Client: My target is the IIB component of a PTS system from the Terrabacteria group, and my binder is an antibody Fv.

Target: MNILLICNAGMSTGIMRLRLEDELKRRGIEGSVNAVPLVELDDYIESAEVFLLGPQIRFAKDDVAAKAGNKLTMVIAPQDFGAMNAKKVMDDIIGNGVNV

Starting design: VH: QVQLVQSGAEVKKPGSSVKVSCKASGGTSKSFEISWVRQAPGQGLEYLGYIDFSNLDARYNQKFKGRVTITADKSTSTAYMELSSLRSEDTAVYYCARGGGVLLGGGALGYWGQGTMVTVSS VL: DVVMTQSPLSLPVTLGQPASISCRSSQSVVEIEGIILLYWFQQRPGQSPRRLIYKASSRASGVPDRFSGSGSGTDFTLKISRVEAEDVGVYYCMQETVDQETFGQGTKLEIK

The predicted pose of the binder on its target:
Amino acid sequence: MNILLICNAGMSTGIMRLRLEDELKRRGIEGSVNAVPLVELDDYIESAEVFLLGPQIRFAKDDVAAKAGNKLTMVIAPQDFGAMNAKKVMDDIIGNGVNV
Amino acid sequence: QVQLVQSGAEVKKPGSSVKVSCKASGGTSKSFEISWVRQAPGQGLEYLGYIDFSNLDARYNQKFKGRVTITADKSTSTAYMELSSLRSEDTAVYYCARGGGVLLGGGALGYWGQGTMVTVSS
Amino acid sequence: DVVMTQSPLSLPVTLGQPASISCRSSQSVVEIEGIILLYWFQQRPGQSPRRLIYKASSRASGVPDRFSGSGSGTDFTLKISRVEAEDVGVYYCMQETVDQETFGQGTKLEIK
Repeated sequence: MNILLICNAGMSTGIMRLRLEDELKRRGIEGSVNAVPLVELDDYIESAEVFLLGPQIRFAKDDVAAKAGNKLTMVIAPQDFGAMNAKKVMDDIIGNGVNV
Repeated sequence: QVQLVQSGAEVKKPGSSVKVSCKASGGTSKSFEISWVRQAPGQGLEYLGYIDFSNLDARYNQKFKGRVTITADKSTSTAYMELSSLRSEDTAVYYCARGGGVLLGGGALGYWGQGTMVTVSS
Repeated sequence: DVVMTQSPLSLPVTLGQPASISCRSSQSVVEIEGIILLYWFQQRPGQSPRRLIYKASSRASGVPDRFSGSGSGTDFTLKISRVEAEDVGVYYCMQETVDQETFGQGTKLEIK
């Protein structure tokens, strides 16, 4: 599972990326997590399988979903991003039917 | 082509509630948001809140705290807005709207439903 | 809370003449990665609103090039270079944050 985390660069983004990678390992799911700003999205569209938007860029959800096609696009809820709750984020990804 | 189709007009008594539906169709993604906006007769547009179809998280304008409930049914791509404890000043056209239809970034409220007239009268 | 103030609220214009609508925000409008979260909507009589401008200055699909948006920070302008009869209606600016969308009061454009 190749996850693209789209949000503003910063410490919170880096922490969330690492926690999502740890969650993949804990669940035995092969893949990676990349964190990019919105302007770099086009470079990752083909390689990414799941598109996660940070809450500050919720405004771009429908635009990202149009580029992602059938691949899951999801905004991380502000409370889950604030708590760095990668477990909840991964539960939501799997709950939307992404195969592991 | 993205389309948003709303339920029909309603007449309600003060103190009751109303539930308006908005069915989305025509997009390639099921990961979208539906916003609700109202307009009293002769007045401007007022944002009520939105729901995210991927996680069913709903957020509300604080002005309507406790009176507005926004829900969705993912299987039918339908959003619902329920307004309780109706007052005469809640008489308005209620719109649903969805983002998209732009180059990447800043696509809020690009597609609008036809509106649902809700009349609150004694 | 962010307050959006439009000026004028009523705008009578002669056909073929330019029109200009101002929108002022009580706080600097969100800008992320060069994307200014400022929008303009048109509502013709008896119709649903229609998005005209996004990112402060980008025209939505199908919007004529006589419409243009400009501005940054707190001050924004919608211009119509030559008003046509079909432009009659109410124009709204809107700003967007993570959890708050705020409309201006609207500007009613009429042909005099």

How does it sit?

Consultant: The structures here are computed, and each outcome reflects a prediction about the interface rather than a measured affinity. Numbering runs sequentially along each chain.

The Fv centres on a target helix. There, target Arg58 forms salt bridges with VH Glu33, VL Glu96 and VL Glu101, and also meets VH Tyr50. Target Phe59 nestles against VL Ile32, Ile35 and Leu37, while target Lys61 pairs with VH Asp52. The CDR-H3 backbone hydrogen-bonds to target Asp62 and Asp63.

Client: What about VH glycine 105 to glutamate with VL isoleucine 35 to tryptophan? The glycine's backbone bonds to target Asp63, and the isoleucine, in CDR-L1, rests against target Phe59.

Consultant: Predicted affinity holds steady, so the starting design remains the current lead. VL Trp35 spans target Leu38, Phe59 and Asp63, and VH Arg98 gains a salt bridge to target Asp62, but VH Glu105 only grazes Asp63. Gains and losses may cancel.

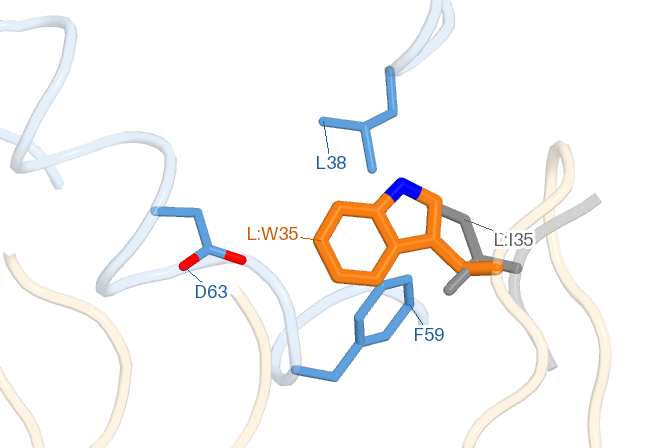
VL isoleucine 35 to tryptophan, with the old side chain gray, the new one orange, and target Leu38, Phe59 and Asp63 blue. Each close-up shows one of several predicted models, with close polar atoms joined by dashes; the text follows the consensus of the predictions, so the two can differ.

Client: And VH aspartate 52 to tryptophan? That CDR-H2 aspartate forms a salt bridge with target Lys61.

Consultant: Predicted affinity falls sharply. The variant cannot be placed reliably on the target, but a bulky neutral ring presumably forfeits the charge pairing and crowds the site.

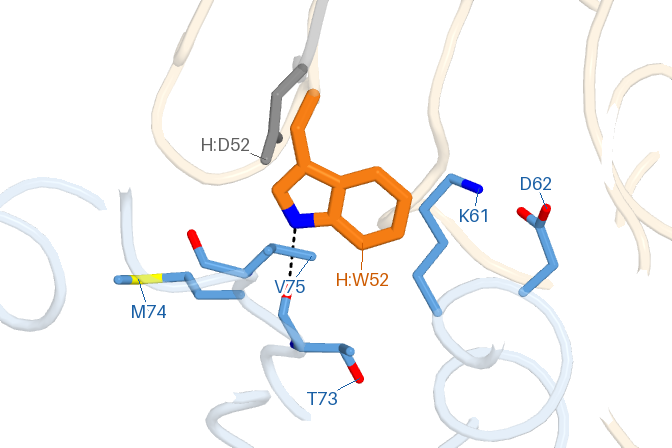
VH aspartate 52 to tryptophan, near target Lys61, Met74 and Val75.

Client: Suppose we swap VH glutamate 33 to aspartate and VH tyrosine 50 to phenylalanine. The CDR-H1 glutamate pairs with target Arg58 and touches Lys61; the CDR-H2 tyrosine lies against Arg58 and hydrogen-bonds to it.

Consultant: There is little change in predicted affinity, and neither swap is kept. VH Asp33 forms salt bridges with both basic residues and VH Phe50 still leans on Arg58, though VH Arg59 loses its bond to target Gln79. The tyrosine hydroxyl seems dispensable, at least in this pairing.

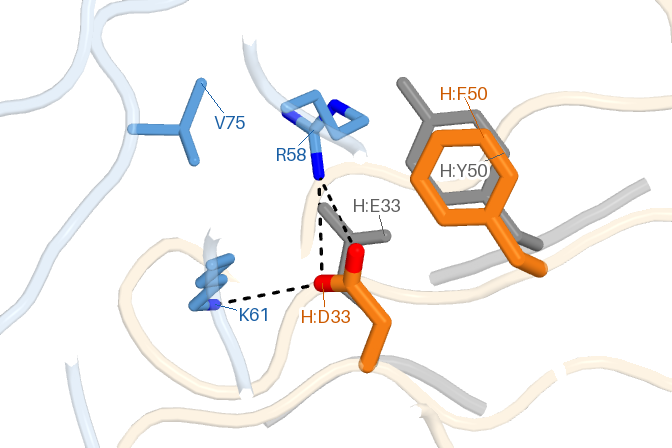
VH glutamate 33 to aspartate and tyrosine 50 to phenylalanine, beside target Arg58 and Lys61.

Client: How about VL isoleucine 32 to tyrosine, in CDR-L1? The isoleucine contacts target Gln56 and Phe59.

Consultant: Predicted affinity stays level, so the isoleucine remains. The tyrosine keeps both contacts, reaches target Ile57 and hydrogen-bonds to target Asn8. Those additions bring no evident benefit, perhaps because the polar groups must give up water to meet.

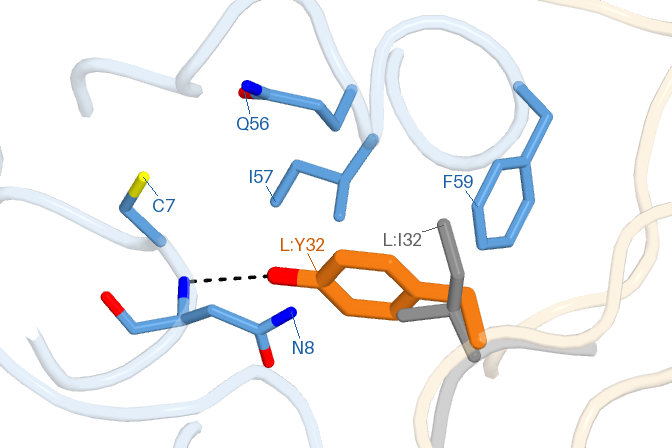
VL isoleucine 32 to tyrosine, among target Asn8, Gln56, Ile57 and Phe59.

Client: What happens with VH valine 102 to arginine plus VL glutamate 33 to valine? The CDR-H3 valine brushes target Asp63. The CDR-L1 glutamate touches target Pro37 and Leu38 and bonds to the backbone of Leu38 and Val39.

Consultant: A large fall in predicted affinity follows, with no dependable picture of the complex. A valine side chain cannot make those hydrogen bonds, and the arginine may fit poorly; either could be responsible.

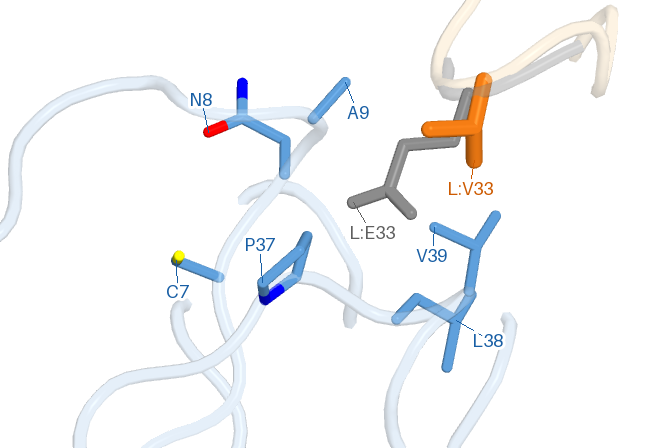
VL glutamate 33 to valine, near target Pro37, Leu38 and Val39.

Client: Take VH glycine 100 to serine with VL glutamate 101 to glycine. The CDR-H3 glycine skims target Asp62 and Asp63, and the CDR-L3 glutamate pairs with target Arg58.

Consultant: Predicted affinity falls, and the binding geometry is uncertain. Removing an acidic partner of Arg58 is a plausible cause, although the serine could also restrict the shape of CDR-H3.

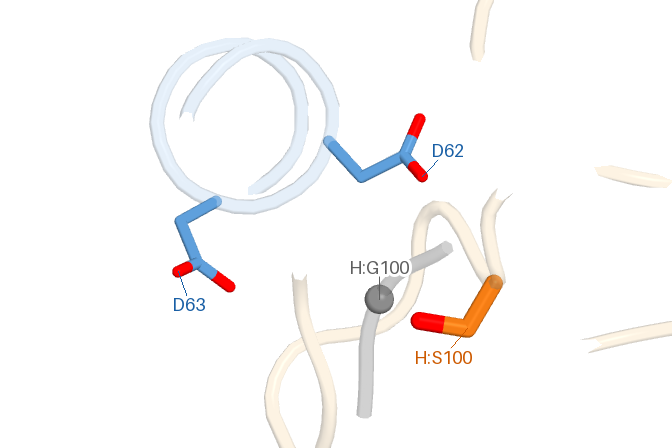
VH glycine 100 to serine, beside target Asp62 and Asp63.

Client: And VH serine 29 to methionine? This CDR-H1 serine sits against target Ala65.

Consultant: That leaves predicted affinity about where it was. Methionine adds contact with target Asp62, while VH Val102 reaches target Phe59 and VH Leu103 engages target Asp63. The contacts don't explain the flat result. The starting design is still the current lead.

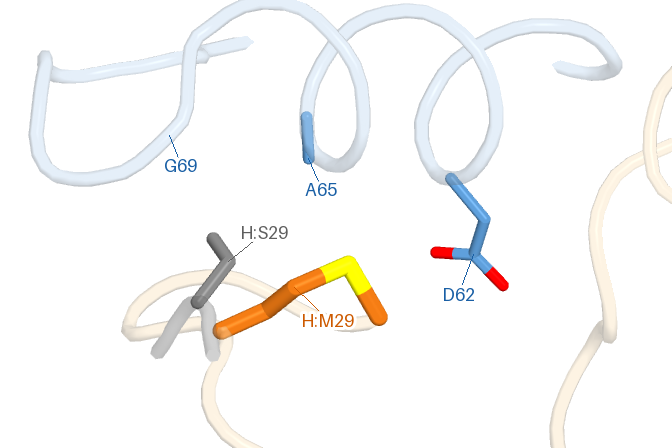
VH serine 29 to methionine, near target Asp62, Ala65 and Gly69.

Client: What of VH tyrosine 50 to serine with VL glutamate 33 to lysine? The tyrosine holds target Arg58, and the glutamate bonds to the target backbone at Leu38 and Val39.

Consultant: This variant's predicted affinity falls, and its contacts cannot be assigned with confidence. Serine probably offers Arg58 too little surface, and a lysine side chain cannot accept hydrogen bonds as glutamate does. Their effects can't be separated.

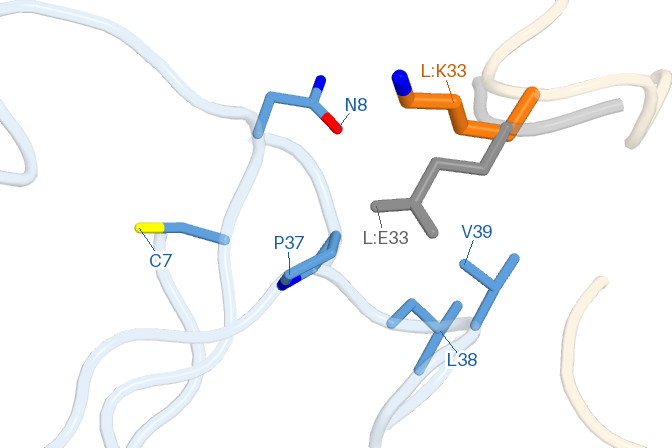
VL glutamate 33 to lysine, facing target Pro37, Leu38 and Val39.

Client: How does VH aspartate 52 to tyrosine fare, at the salt bridge with target Lys61?

Consultant: Predicted affinity falls steeply, without a trustworthy placement. With both aromatic replacements faring badly, this position seems to need small size, negative charge or both.

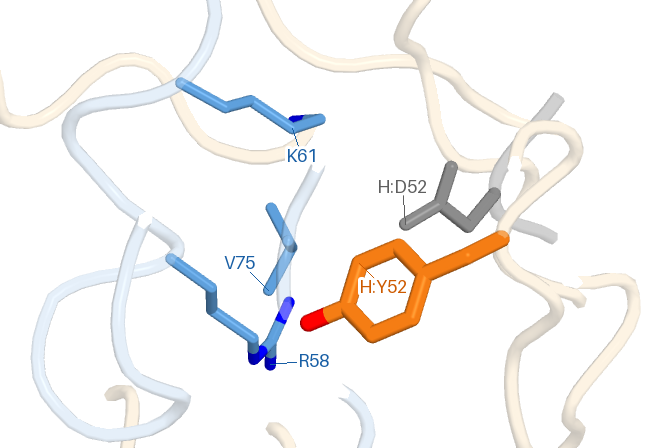
VH aspartate 52 to tyrosine, near target Arg58, Lys61 and Val75.

Client: Consider VH serine 54 to aspartate with VH alanine 108 to arginine. The CDR-H2 serine touches target Met74 and bonds through its backbone to target Asn96; the CDR-H3 alanine has no consistent contact.

Consultant: Predicted affinity rises, and both swaps enter the current lead. VH Asp54 keeps the serine's contacts and adds a salt bridge to target Lys61. VH Arg108 meets target Phe59, though it brings positive charge near target Arg58, against which VH Glu33 no longer lies snugly. The added salt bridge and Phe59 contact could each contribute.

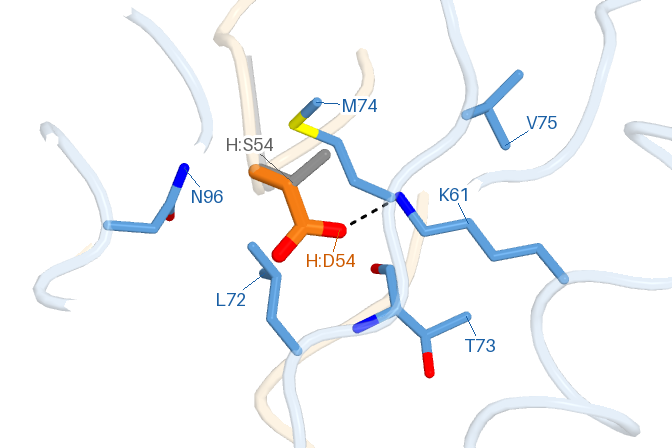
VH serine 54 to aspartate, among target Lys61, Met74 and Asn96.

Client: What about VL glutamate 33 to asparagine? The glutamate still touches target Pro37 and Leu38 and bonds to the nearby backbone.

Consultant: Predicted affinity is essentially unchanged, so the current lead stands. Asparagine simply rests against target Val39. VH Ser31 trades its close fit to target Thr73 for a hydrogen bond to Lys61, VH Val102 reaches target Ala65, and VH Asp52 loses its Lys61 bridge. The glutamate's bonds therefore appear replaceable.

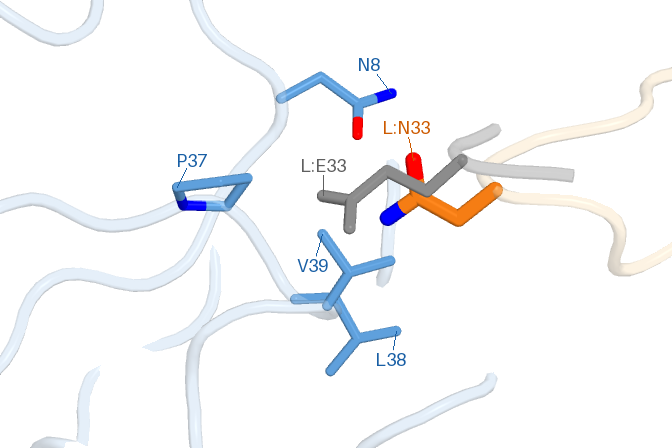
VL glutamate 33 to asparagine, near target Asn8, Pro37, Leu38 and Val39.

Client: And VH phenylalanine 32 to tyrosine with VH aspartate 54 to serine? The CDR-H1 phenylalanine grazes target Lys61, with which the aspartate forms a salt bridge.

Consultant: Here predicted affinity falls. VH Tyr32 only skirts target Lys61 and Asp62. VH Ser54 retains target Met74 and Asn96 but loses the bridge, while VH Glu33 settles back against target Arg58. This suggests the charge at position 54 matters, though the tyrosine may share responsibility.

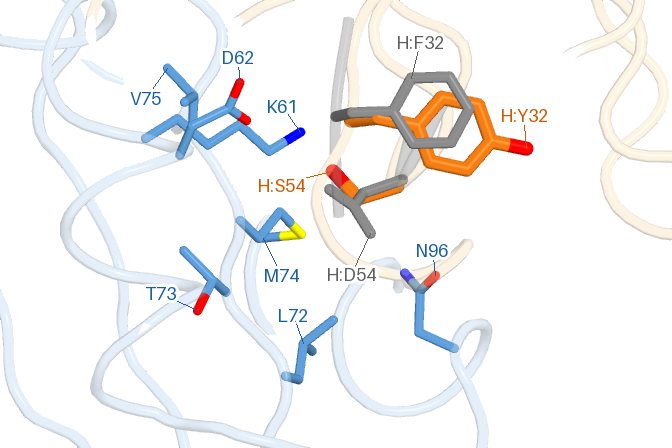
VH aspartate 54 to serine and phenylalanine 32 to tyrosine, around target Lys61, Asp62, Met74 and Asn96.

Client: Suppose VH aspartate 57 to serine accompanies VL glutamate 33 to asparagine. The CDR-H2 aspartate touches target Ala77 and hydrogen-bonds to Gln79; the glutamate engages target Pro37 through Val39.

Consultant: Together they make predicted affinity rise, and this variant becomes the current lead. VH Ser57 keeps the Gln79 bond but leaves Ala77, and VL Asn33 touches Val39. The shifts seen with asparagine alone recur, and VH Arg108 leaves target Phe59. Since asparagine alone was neutral, the serine probably supplies the gain, by itself or in combination. The contacts don't show why.

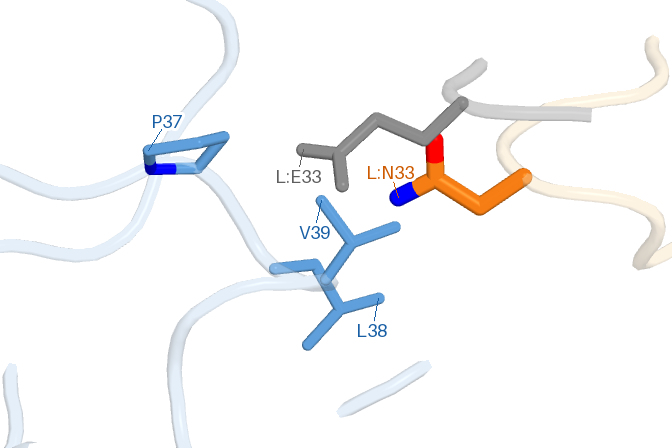
VL glutamate 33 to asparagine, beside target Pro37, Leu38 and Val39.

Client: How about VL valine 98 to asparagine? This CDR-L3 valine lies against target Gln56.

Consultant: Predicted affinity hardly moves, and valine stays. Asparagine makes no lasting contact with the target, suggesting that this position contributes little.

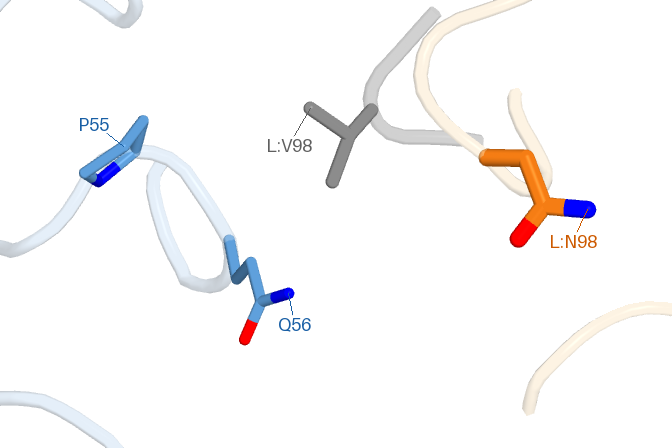
VL valine 98 to asparagine, near target Pro55 and Gln56.

Client: What follows from VH aspartate 54 to glutamate with VH glycine 105 to arginine? The aspartate engages target Lys61, Met74 and Asn96, while the glycine now just brushes target Asp63.

Consultant: Predicted affinity falls a long way, and no reliable arrangement emerges. Glutamate keeps the charge but may be too long, or arginine may disrupt CDR-H3. Position 105 accepted glutamate in an earlier pair, so losing glycine is unlikely to be the whole explanation.

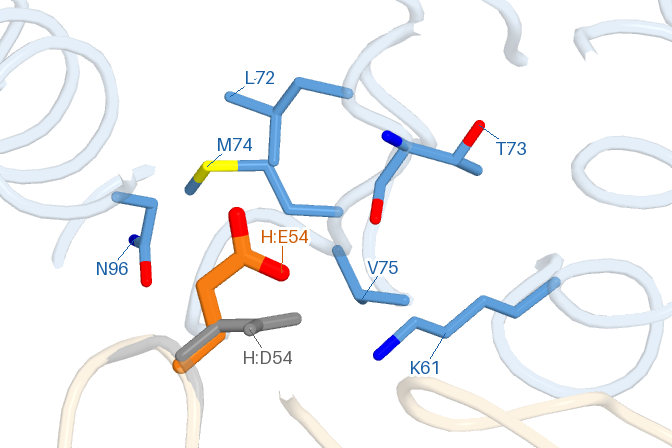
VH aspartate 54 to glutamate, overlaid on the earlier design's pose, with target Lys61, Met74 and Asn96.

Client: And VH glycine 99 to methionine? In the current lead, this CDR-H3 glycine has no consistent target contact.

Consultant: Predicted affinity rises, so methionine joins the current lead. It lies against target Lys61, and VL Ile32 gains contact with target Ile57, although VH Ser57 loses its bond to target Gln79. The flexible, nonpolar side chain likely fills space beside the lysine's hydrocarbon stem.

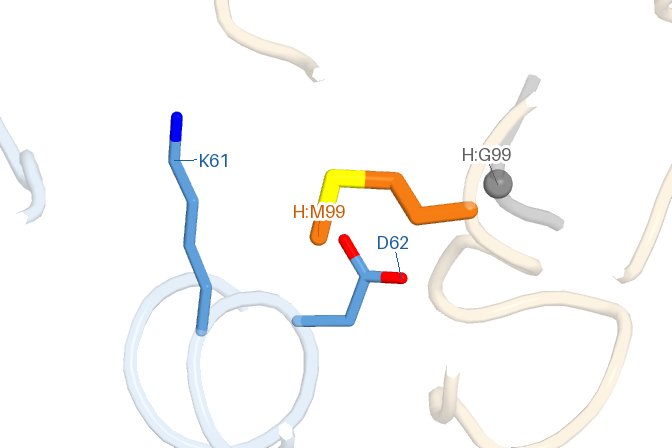
VH glycine 99 to methionine, beside target Lys61 and Asp62.

Client: What about VH tyrosine 50 to aspartate? The tyrosine still lies against target Arg58 and hydrogen-bonds to it.

Consultant: The fall in predicted affinity is large. Aspartate forms a salt bridge with Arg58, which VH Arg59 also touches, and VH Asp52 and Ser57 regain target Lys61 and Gln79, respectively. However, VH Val102 leaves target Ala66, and VL Lys55 loses its bridge to target Asp63. Given that phenylalanine was tolerated, the ring probably provides a fit that another charge cannot replace.

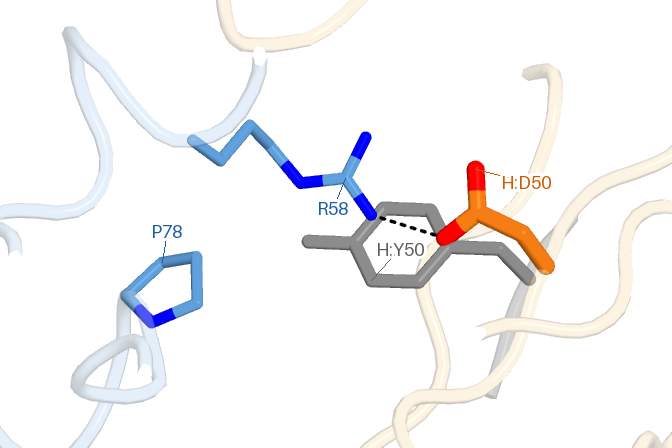
VH tyrosine 50 to aspartate, near target Arg58 and Pro78.

Client: Which design comes out best overall?

Consultant: The one carrying VH serine 54 to aspartate, aspartate 57 to serine, glycine 99 to methionine and alanine 108 to arginine, plus VL glutamate 33 to asparagine. Its predicted affinity is far above the starting design's, with moderate confidence in the modelled interface.

Final design: VH: QVQLVQSGAEVKKPGSSVKVSCKASGGTSKSFEISWVRQAPGQGLEYLGYIDFDNLSARYNQKFKGRVTITADKSTSTAYMELSSLRSEDTAVYYCARMGGVLLGGGRLGYWGQGTMVTVSS VL: DVVMTQSPLSLPVTLGQPASISCRSSQSVVEINGIILLYWFQQRPGQSPRRLIYKASSRASGVPDRFSGSGSGTDFTLKISRVEAEDVGVYYCMQETVDQETFGQGTKLEIK

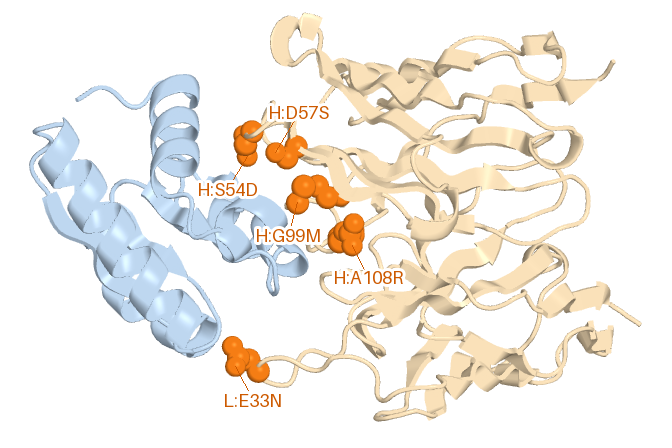
The final complex, with the target pale blue, the binder pale orange and side chains that differ from the start as orange spheres.

Client: So what does this target want from a binder?

Consultant: The predictions favor acidic side chains and close packing around target Arg58 and Lys61. In the final design, Arg58 pairs with VH Glu33 and Asp52 and rests against an aromatic ring at VH position 50. Lys61 has a short acid at VH position 54 and methionine at VH position 99. Target Phe59 sits among the nonpolar VL Ile32, Ile35 and Leu37, and target Asp63 pairs with VL Lys55. Serine is favored over aspartate at VH position 57, at least alongside VL Asn33.

The predictions argue against aromatic bulk at VH position 52 and against trading the ring at VH position 50 for a small polar residue. Less certainly, because those swaps came in pairs, they disfavor replacing VH Asp54 or VL Glu101. Larger side chains at VL positions 32 and 35 or VH position 29 add contacts without raising predicted affinity, so extra contact alone is a poor guide here.